# An antibody Fv against pseudouridylate synthase

The starting design is an antibody Fv that sits mainly on the loops of a pseudouridylate synthase from Prevotellaceae. All structures and outcomes here come from computation, and none has been measured.

Target sequence, possibly one domain of the enzyme: MIDLNDIDIHELLPQQEPFVMVDKLTHFDEKKTCTRFTVRQDNLFVEAGRLDACALAENIAQTCAARLGYVNKYILKRAIQVGFIGAIRGMRVFDTPKVGDVLDTSIEVVEQIMDLTLVNAIVKMGEKTLATAEMKIALAEEVMQ

Starting design: VH: EVQLQQSGAELVKPGASVKLSCTASGFRFMYGHMHWVKQRPEQGLEWIGRIFRFNGKTKYDPKFQGKATITADTSSNTAYLQLSSLTSEDTAVYYCARLNNPYYWGQGTTLTVSS VL: DIVLTQSQKFMSTSVGDRVSVTCKASQNVNSFVAWYQQKPGQSPKALIYSASKRESGVPDRFTGSGSGTDFTLTISNVQSEDLAEYFCQQDLFFPYTFGGGTKLEIK

Predicted starting complex, target first:
Amino acid sequence: MIDLNDIDIHELLPQQEPFVMVDKLTHFDEKKTCTRFTVRQDNLFVEAGRLDACALAENIAQTCAARLGYVNKYILKRAIQVGFIGAIRGMRVFDTPKVGDVLDTSIEVVEQIMDLTLVNAIVKMGEKTLATAEMKIALAEEVMQ
Amino acid sequence: EVQLQQSGAELVKPGASVKLSCTASGFRFMYGHMHWVKQRPEQGLEWIGRIFRFNGKTKYDPKFQGKATITADTSSNTAYLQLSSLTSEDTAVYYCARLNNPYYWGQGTTLTVSS
Amino acid sequence: DIVLTQSQKFMSTSVGDRVSVTCKASQNVNSFVAWYQQKPGQSPKALIYSASKRESGVPDRFTGSGSGTDFTLTISNVQSEDLAEYFCQQDLFFPYTFGGGTKLEIK
């Protein structure tokens, strides 16, 4: 198992800055993936010193993408898939963070059928829960050629 | 190969305006931020502001509000820094830069404000 | 504005030595500090980002460390081409701010 501190999150994601909403992978196992993210003032979703609530959904989606990128690169040893399709259900937002706040996001696999994965997601700031959601993840097939 | 190519040195009189340019080549980050930085020997490096080229939105250090205007032309892959009401305090080297990985800096443009 | 203080304005060292350049932030910037090298007559060049990650093409004798408010750039096995000024910069809060610089001379 690779030391997660040696992984550049940009290697796991199709997004480039300034669209990246996770800073590092903090945990990975068979069912669980965790990421950490610091709210920077230059973040695209920051307005008046606070991160918009919709950014929490993007943070969850990119945590899912990071899991898939890790599996593809370090377990299956293949290129990062283009085309990531996800749907979020049951999103609840309890609070939004400020610039400088650190988010710890975890996703846990509930079920996997073929290339569809269902996860439960929690976004925390310290012990405070900021958001919860369910997420459906599927990979788009690469276009022939 | 990525390069940020800046316009040539400028000598201008107090009270005038100047527009400096920065053209990216070999660069695929057309949606990223382009920053402008001022350098004077005694004051060091000062961040002026940046433009997000995707939507044209700018952010400035309050010290440069009203002094600096940052614009971009996506068709020519060029960012601009306009400085108005020039004084001797505006004499400096001005850099355009990408201030995140991968990092790139232009070669700098020397602006001299003198009567 | 977040003030970045590089307490040593001037440092002198010899080829082969180990030298550390420090940077102290006036408030917590987590790990959002970059280090730049500026050789005489040149534009700045990034060495380190996110406090400790080395930019591509930078020799491994350059290392960054620290988090929060205290940051260090360490140059091991100093070479003659390391004659430059070194700046820290924070990019967590606007306005982005730079340290005042540390000029390194090689004896």

Binder residues carry H: for the heavy chain or L: for the light chain, while target residues have no prefix. Numbering runs sequentially along each chain and follows no antibody scheme.

The interface centres on the target stretch from Thr38 to Asp42. Asp42 forms a salt bridge with H:Arg50 and hydrogen bonds with H:His33 and L:Tyr96, while Arg40 pairs with L:Asp91. L:Phe32 and L:Leu92 lie against Thr38 and Arg40, and the backbones of L:Leu92 and L:Phe94 bond to Gln41. To one side, H:Phe52 covers Pro18, Phe19 and Leu44.

Each round makes replacements in the template, the best design so far, and is judged against it.

## The light chain around Thr38

Is L:p.Leu92His/L:p.Phe93Tyr expected to increase affinity for the target?

No, a large decrease is expected, and the starting design remains the template. There, L:Leu92 rests on Thr38 and Arg40, and L:Phe93 on Val99 and Gly100. The variant cannot be placed reliably, so its contacts are unknown. More polar side chains may suit this patch poorly, but the two effects cannot be separated.

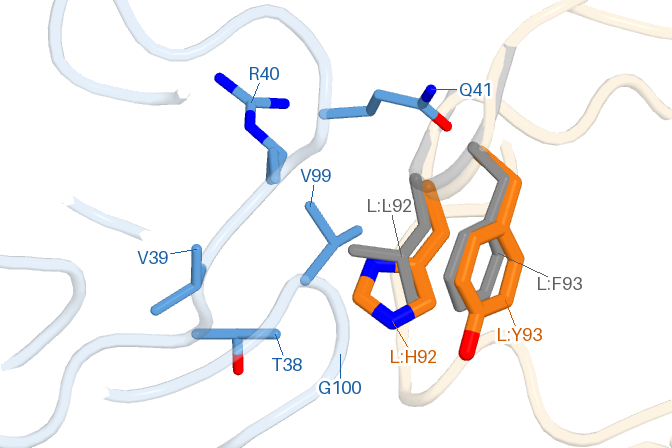
L:p.Leu92His/L:p.Phe93Tyr overlaid on the template's pose, with old side chains in gray, new ones in orange, and target residues including Thr38, Arg40 and Val99 in blue. Only one of the repeated predictions is pictured each time, with dashes for its possible hydrogen bonds; the text counts only contacts that most of the models share.

Where does the L:p.Asn30Met variant land relative to the template?

Far below it in predicted binding, so it is dropped. L:Asn30 in CDR-L1 hydrogen-bonds to Thr38, whereas the methionine variant has no dependable pose. As this is the only change, the position seems to favor a short polar side chain over a longer hydrophobic one.

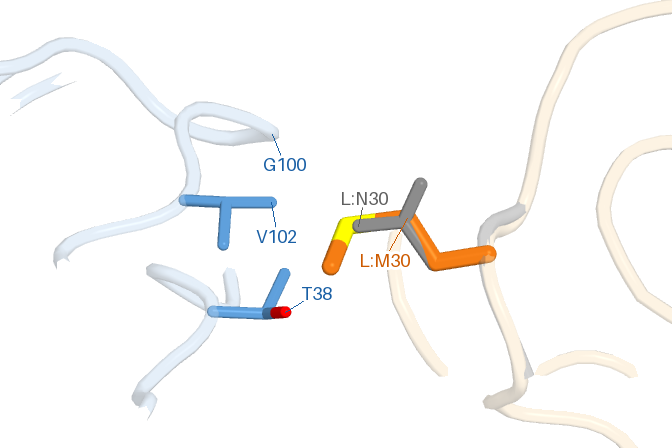
L:p.Asn30Met overlaid on the template's pose, near target Thr38, Gly100 and Val102.

## The heavy-chain loops and the light chain beside them

Could H:p.Asn100Gln weaken the interaction with the target?

Unlikely; it is predicted to strengthen it, and the variant becomes the template. H:Asn100 in CDR-H3 only grazes Glu17, while glutamine, one methylene longer, settles against it. H:Arg98 also gains a hydrogen bond to the Glu17 backbone and L:Phe32 meets Asp23, although L:Phe93 leaves Gly100. The added reach plausibly seats the loop better.

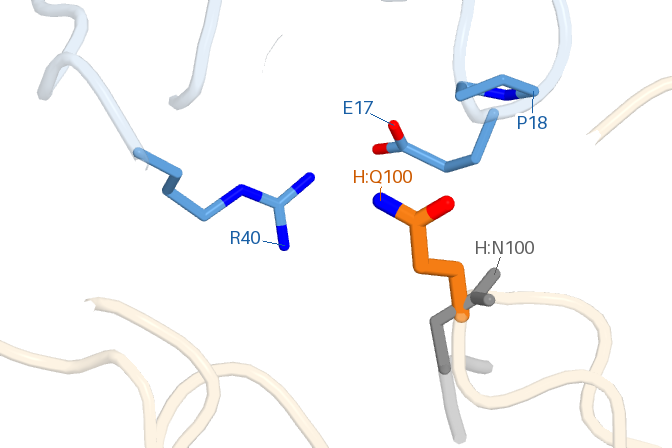
H:p.Asn100Gln with target Glu17, Pro18 and Arg40.

Does H:p.Phe52Leu/L:p.Leu92Ser hurt or help binding?

It hurts badly in the prediction, and the template stands. H:Phe52 in CDR-H2 contacts Phe19 and Leu44, and L:Leu92 in CDR-L3 leans on Arg40 while bonding to Gln41 backbone to backbone. With both side chains made smaller, no convincing complex emerges. Lost hydrophobic surface is a possible cause, though this round cannot say at which site.

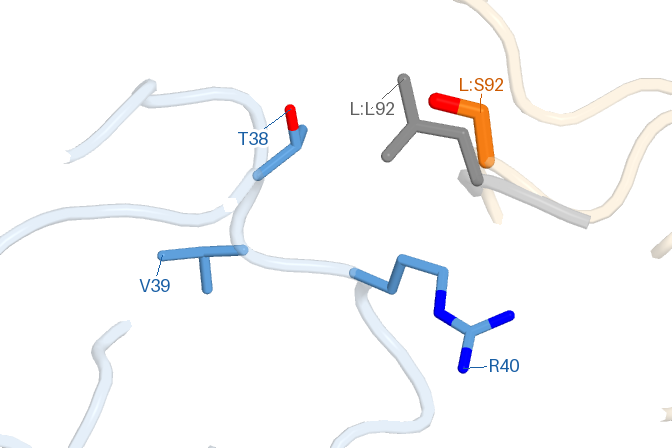
L:p.Leu92Ser overlaid on the template's pose, beside target Thr38, Val39 and Arg40.

What would you expect from L:p.Phe32Tyr/L:p.Tyr49Met?

Expect weaker binding, so neither replacement is kept. L:Tyr32 still lies on Thr38 and Arg40 and now hydrogen-bonds to Asp23. However, the framework residue L:Tyr49 bonds to Asp8 and His10 in the template, and methionine makes no lasting contact in its place. L:Lys53 also loses its bond to the Asn5 backbone. These losses probably outweigh the new bond.

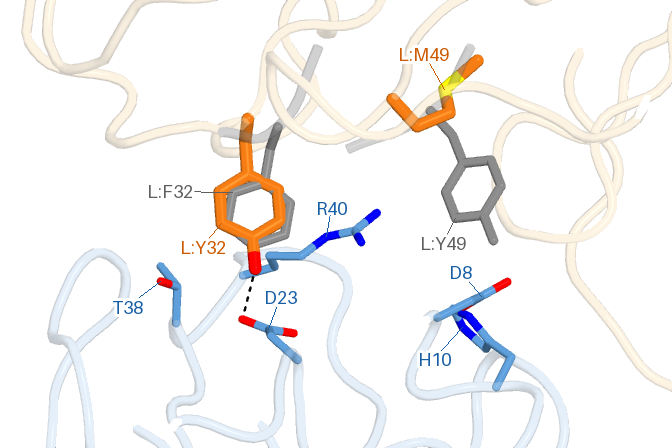
L:p.Phe32Tyr/L:p.Tyr49Met with target Asp8, His10, Asp23, Thr38 and Arg40.

Is H:p.His33Ile/L:p.Leu92Arg expected to raise affinity?

No, a steep fall is expected, and the template is unchanged. H:His33 in CDR-H1 touches Pro18 and hydrogen-bonds to Asp42, a bond that an isoleucine side chain cannot make. Arginine would put a positive charge where L:Leu92 meets Arg40. Either change could contribute, but the variant's placement is too uncertain to tell.

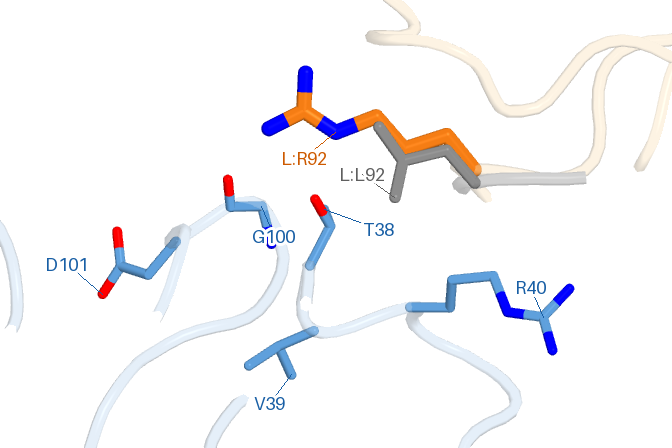
L:p.Leu92Arg overlaid on the template's pose, near target Thr38, Arg40, Gly100 and Asp101.

## Around Pro18, Gln41 and Asp42

Where does H:p.Tyr31Asn/L:p.Phe94Leu land relative to the template?

Above it in predicted binding, and both replacements are carried forward. H:Tyr31 has no stable contact with the target, while the smaller asparagine brushes Pro18 and Phe19. L:Leu94 does what phenylalanine does, lying against Gln41 and Asp42 and bonding to Gln41 through its backbone. These modest differences do not clearly explain the gain or assign it to either change.

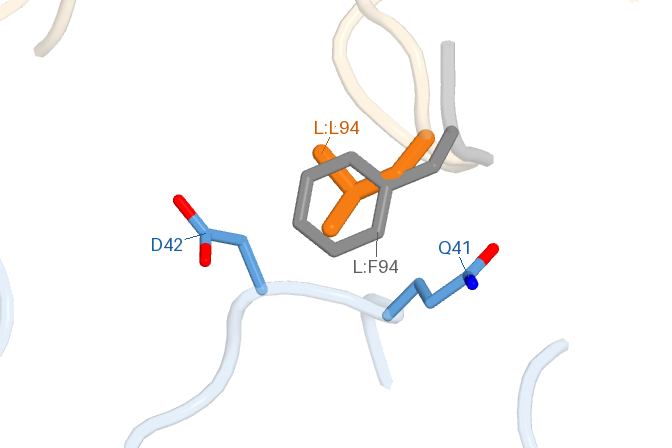
L:p.Phe94Leu with target Gln41 and Asp42.

Could H:p.His33Phe/L:p.Phe93Met weaken the interaction?

Unlikely; modelled binding stays similar, and the template is retained. H:Phe33 gives up the hydrogen bond to Asp42 but presses against Pro18, Asp42 and Leu44, so broader packing may compensate. L:Met93 touches Val99 just as phenylalanine does, suggesting that this contact needs no aromatic ring.

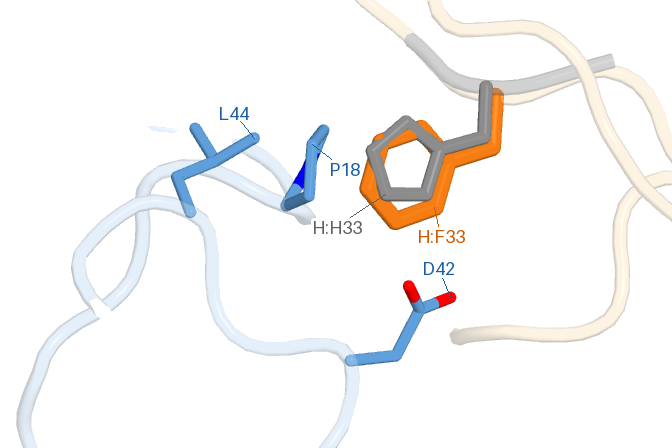
H:p.His33Phe with target Pro18, Asp42 and Leu44.

Does H:p.His33Asn/H:p.Gln100Tyr hurt or help binding?

It is predicted to hurt, and is set aside. H:Asn33 keeps Pro18 but loses the Asp42 bond. H:Tyr100 reaches beyond Glu17 to His10 and Arg40, while H:Phe52 gains Pro18 and H:Lys59 bonds to the Gln41 backbone. Against that, H:Arg98 and L:Lys53 lose their bonds to the backbones of Glu17 and Ile7, and L:Tyr49 no longer rests on His10. The added packing apparently fails to repay the lost hydrogen bonds, though either replacement could be responsible.

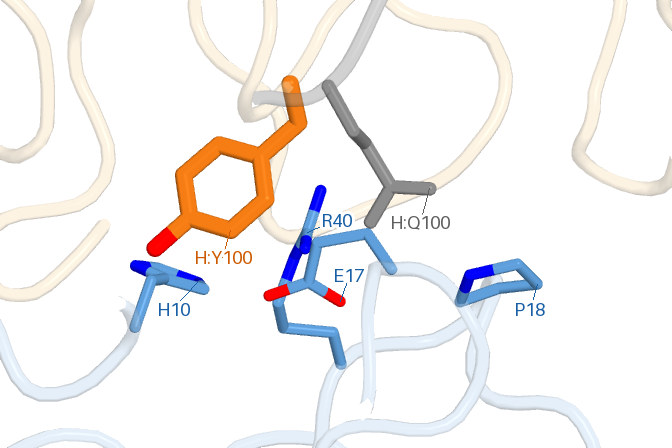
H:p.Gln100Tyr with target His10, Glu17, Pro18 and Arg40.

What would you expect from L:p.Phe93Asn/L:p.Leu94Asn?

Expect much weaker binding, which leaves the template in place. L:Phe93 covers Val99, and L:Leu94 lies along Gln41 and Asp42. With asparagine at both positions, the Fv finds no trustworthy pose. Two small amides probably remove too much nonpolar surface from the tip of CDR-L3.

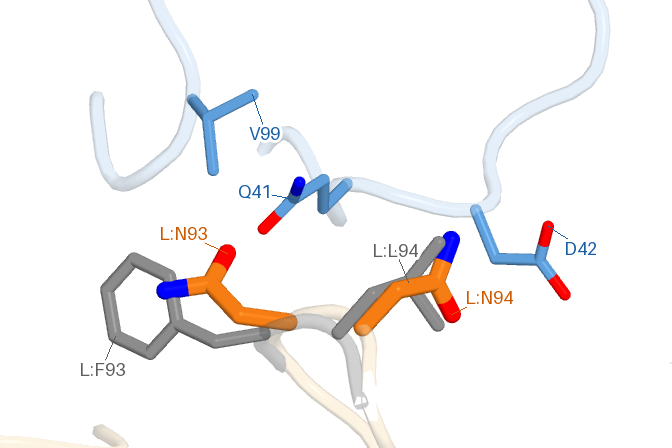
L:p.Phe93Asn/L:p.Leu94Asn overlaid on the template's pose, with target Gln41, Asp42 and Val99.

Is H:p.Phe52Leu/L:p.Leu94Ile expected to increase affinity?

No, little change is expected, and the pair is not adopted. H:Leu52 keeps Leu44 but no longer reaches Phe19, and L:Ile94 preserves leucine's contacts with Gln41 and Asp42. Since H:Leu52 is tolerated here, L:Ser92 becomes the likelier cause of the fourth round's large drop, although the templates differ.

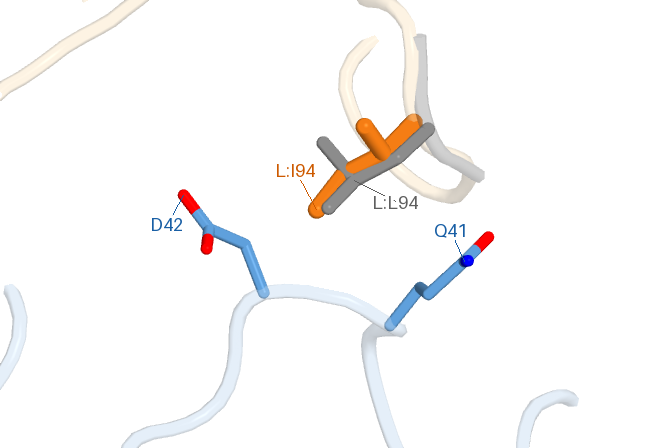
L:p.Leu94Ile with target Gln41 and Asp42.

## The two sides of the Arg40 loop

Where does H:p.Phe52Leu/L:p.Phe32Lys land relative to the template?

Above it in computed binding, and it becomes the new template. L:Lys32 retains the packing on Thr38 and Arg40 and turns a simple contact with Asp23 into a salt bridge. H:Leu52 again holds only Leu44, but H:Phe54 takes up Phe19. L:Asn30 also gains packing on Thr38 and a bond to the Gly100 backbone. Lysine's hydrocarbon stem and charged tip offer a plausible explanation, though neither replacement is tested alone.

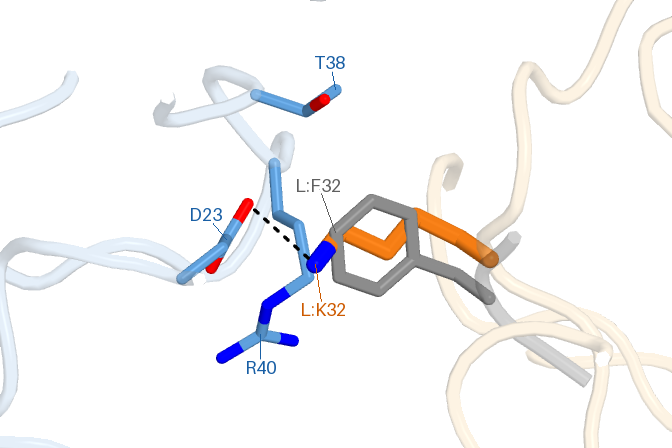
L:p.Phe32Lys with target Asp23, Thr38 and Arg40.

Could L:p.Leu94Phe weaken the interaction?

Unlikely; it is predicted to stay similar, and leucine remains. The restored phenylalanine makes the same contacts with Gln41 and Asp42. Elsewhere, H:Gln100 gains a hydrogen bond to Glu17, and H:Lys59 loses a salt bridge with Asp42. This neutral reversal hints that the seventh round's gain owes more to replacing H:Tyr31, though the surroundings have since changed.

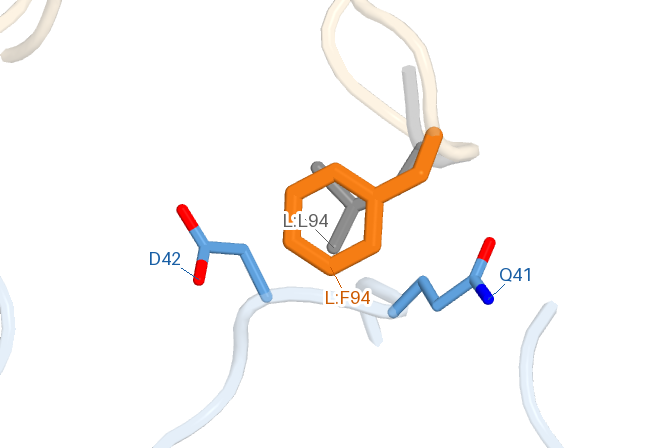
L:p.Leu94Phe with target Gln41 and Asp42.

Does H:p.Asn101Tyr/L:p.Leu92Val hurt or help binding?

Neither, by the prediction, so the template holds. H:Tyr101 sits against His10 as asparagine does. L:Val92 keeps the backbone bond with Gln41 while its side chain shifts from Arg40 and Gly100 to Thr38. H:His33 gains packing and a hydrogen bond at Asp42, and H:Leu52 meets Pro18, without net benefit. A smaller side chain seems acceptable in place of L:Leu92 when it stays aliphatic.

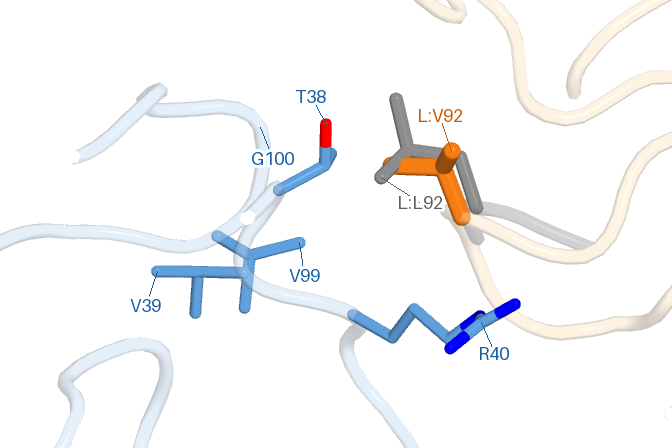
L:p.Leu92Val with target Thr38, Arg40, Val99 and Gly100.

## Contacts at His10, Phe19, Leu44 and Arg40

What would you expect from H:p.Asn101His?

Expect roughly unchanged binding, with the template kept. Histidine takes over asparagine's contact with His10, and H:Gln100 adds a hydrogen bond to Glu17. Asparagine, tyrosine and histidine all meet the same target residue, so this CDR-H3 position appears permissive.

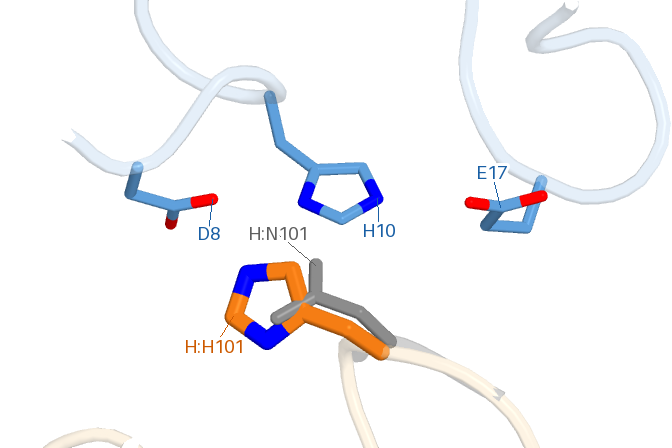
H:p.Asn101His with target Asp8, His10 and Glu17.

Is H:p.Asn31Asp expected to raise affinity?

No, it is expected to stay about level, and asparagine is retained. H:Asn31 lies against Phe19 in this template, while aspartate only skims it. Neither the looser contact nor the new charge seems to matter much, as might be expected at the edge of an interface.

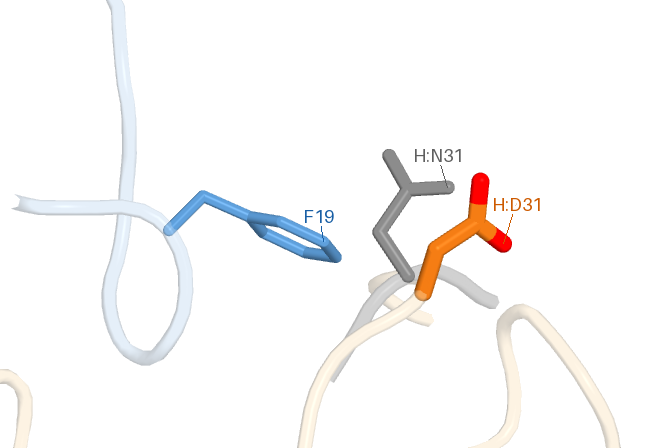
H:p.Asn31Asp with target Phe19.

Where does H:p.Leu52Ser/L:p.Leu92Glu land relative to the template?

Far below it in predicted binding, and it is discarded. In the template, H:Leu52 meets Leu44, and L:Leu92 meets Arg40 and Gly100. The variant has no reliable pose from which to read contacts. Glutamate might seem a natural partner for Arg40, but L:Asp91 already fills that role. Losing two hydrophobic side chains is a plausible cause, with the share of each unknown.

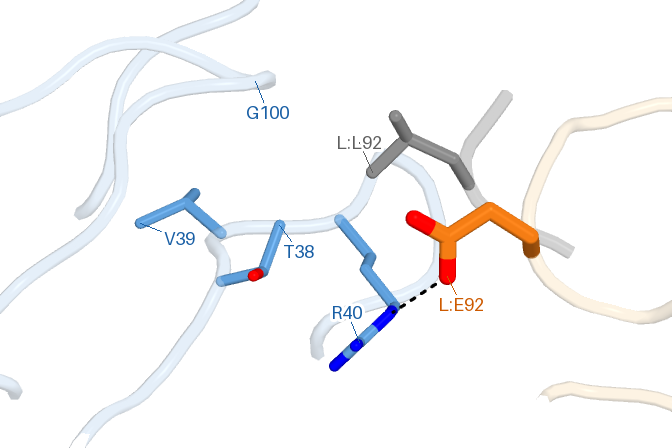
L:p.Leu92Glu overlaid on the template's pose, near target Thr38, Arg40 and Gly100.

## The whole interface

The best design is the template from the twelfth round, carrying H:p.Tyr31Asn/H:p.Phe52Leu/H:p.Asn100Gln/L:p.Phe32Lys/L:p.Phe94Leu. It is predicted to bind far better than the starting design, and its interface is modelled with confidence.

Final design: VH: EVQLQQSGAELVKPGASVKLSCTASGFRFMNGHMHWVKQRPEQGLEWIGRILRFNGKTKYDPKFQGKATITADTSSNTAYLQLSSLTSEDTAVYYCARLQNPYYWGQGTTLTVSS VL: DIVLTQSQKFMSTSVGDRVSVTCKASQNVNSKVAWYQQKPGQSPKALIYSASKRESGVPDRFTGSGSGTDFTLTISNVQSEDLAEYFCQQDLFLPYTFGGGTKLEIK

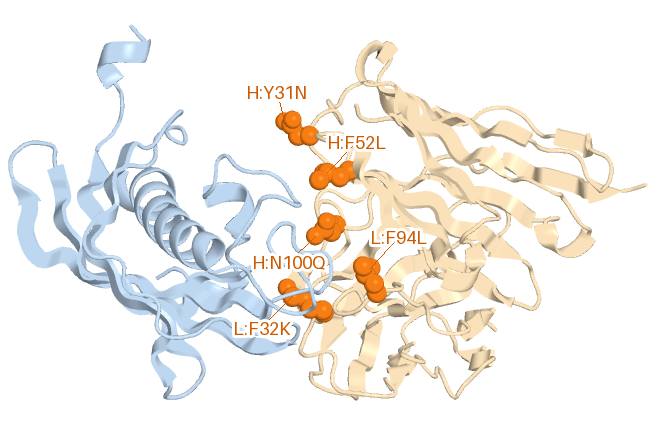
The final complex, with the target in pale blue, the binder in pale orange, and side chains that differ from the start as orange spheres.

What does this target want from a binder?

The predictions favor complementary charges around the Arg40 loop: L:Asp91 for Arg40, H:Arg50 and H:Lys59 for Asp42, and L:Lys32 for nearby Asp23. Of these positions only the last is varied, so the case for the others rests on their contacts.

They also favor a hydrophobic CDR-L3 tip whose backbone bonds to Gln41. In the light chain, leucine or valine serves at position 92, phenylalanine or methionine at 93, and leucine, isoleucine or phenylalanine at 94. Around this core, the preferred design has a short polar L:Asn30, a hydrogen-bonding L:Tyr49 and an H:Gln100 long enough to reach Glu17. In the heavy chain, position 52 accepts leucine or phenylalanine against Leu44, 33 accepts histidine or phenylalanine against Pro18, 31 accepts asparagine or aspartate, and 101 is tolerant.

The predictions argue against methionine in place of L:Asn30 and, on the evidence of paired replacements, against removing L:Tyr49 or putting polar or charged side chains at light-chain positions 92 to 94. New contacts appear to be of little use when they come at the cost of the hydrogen bonds already lining the interface.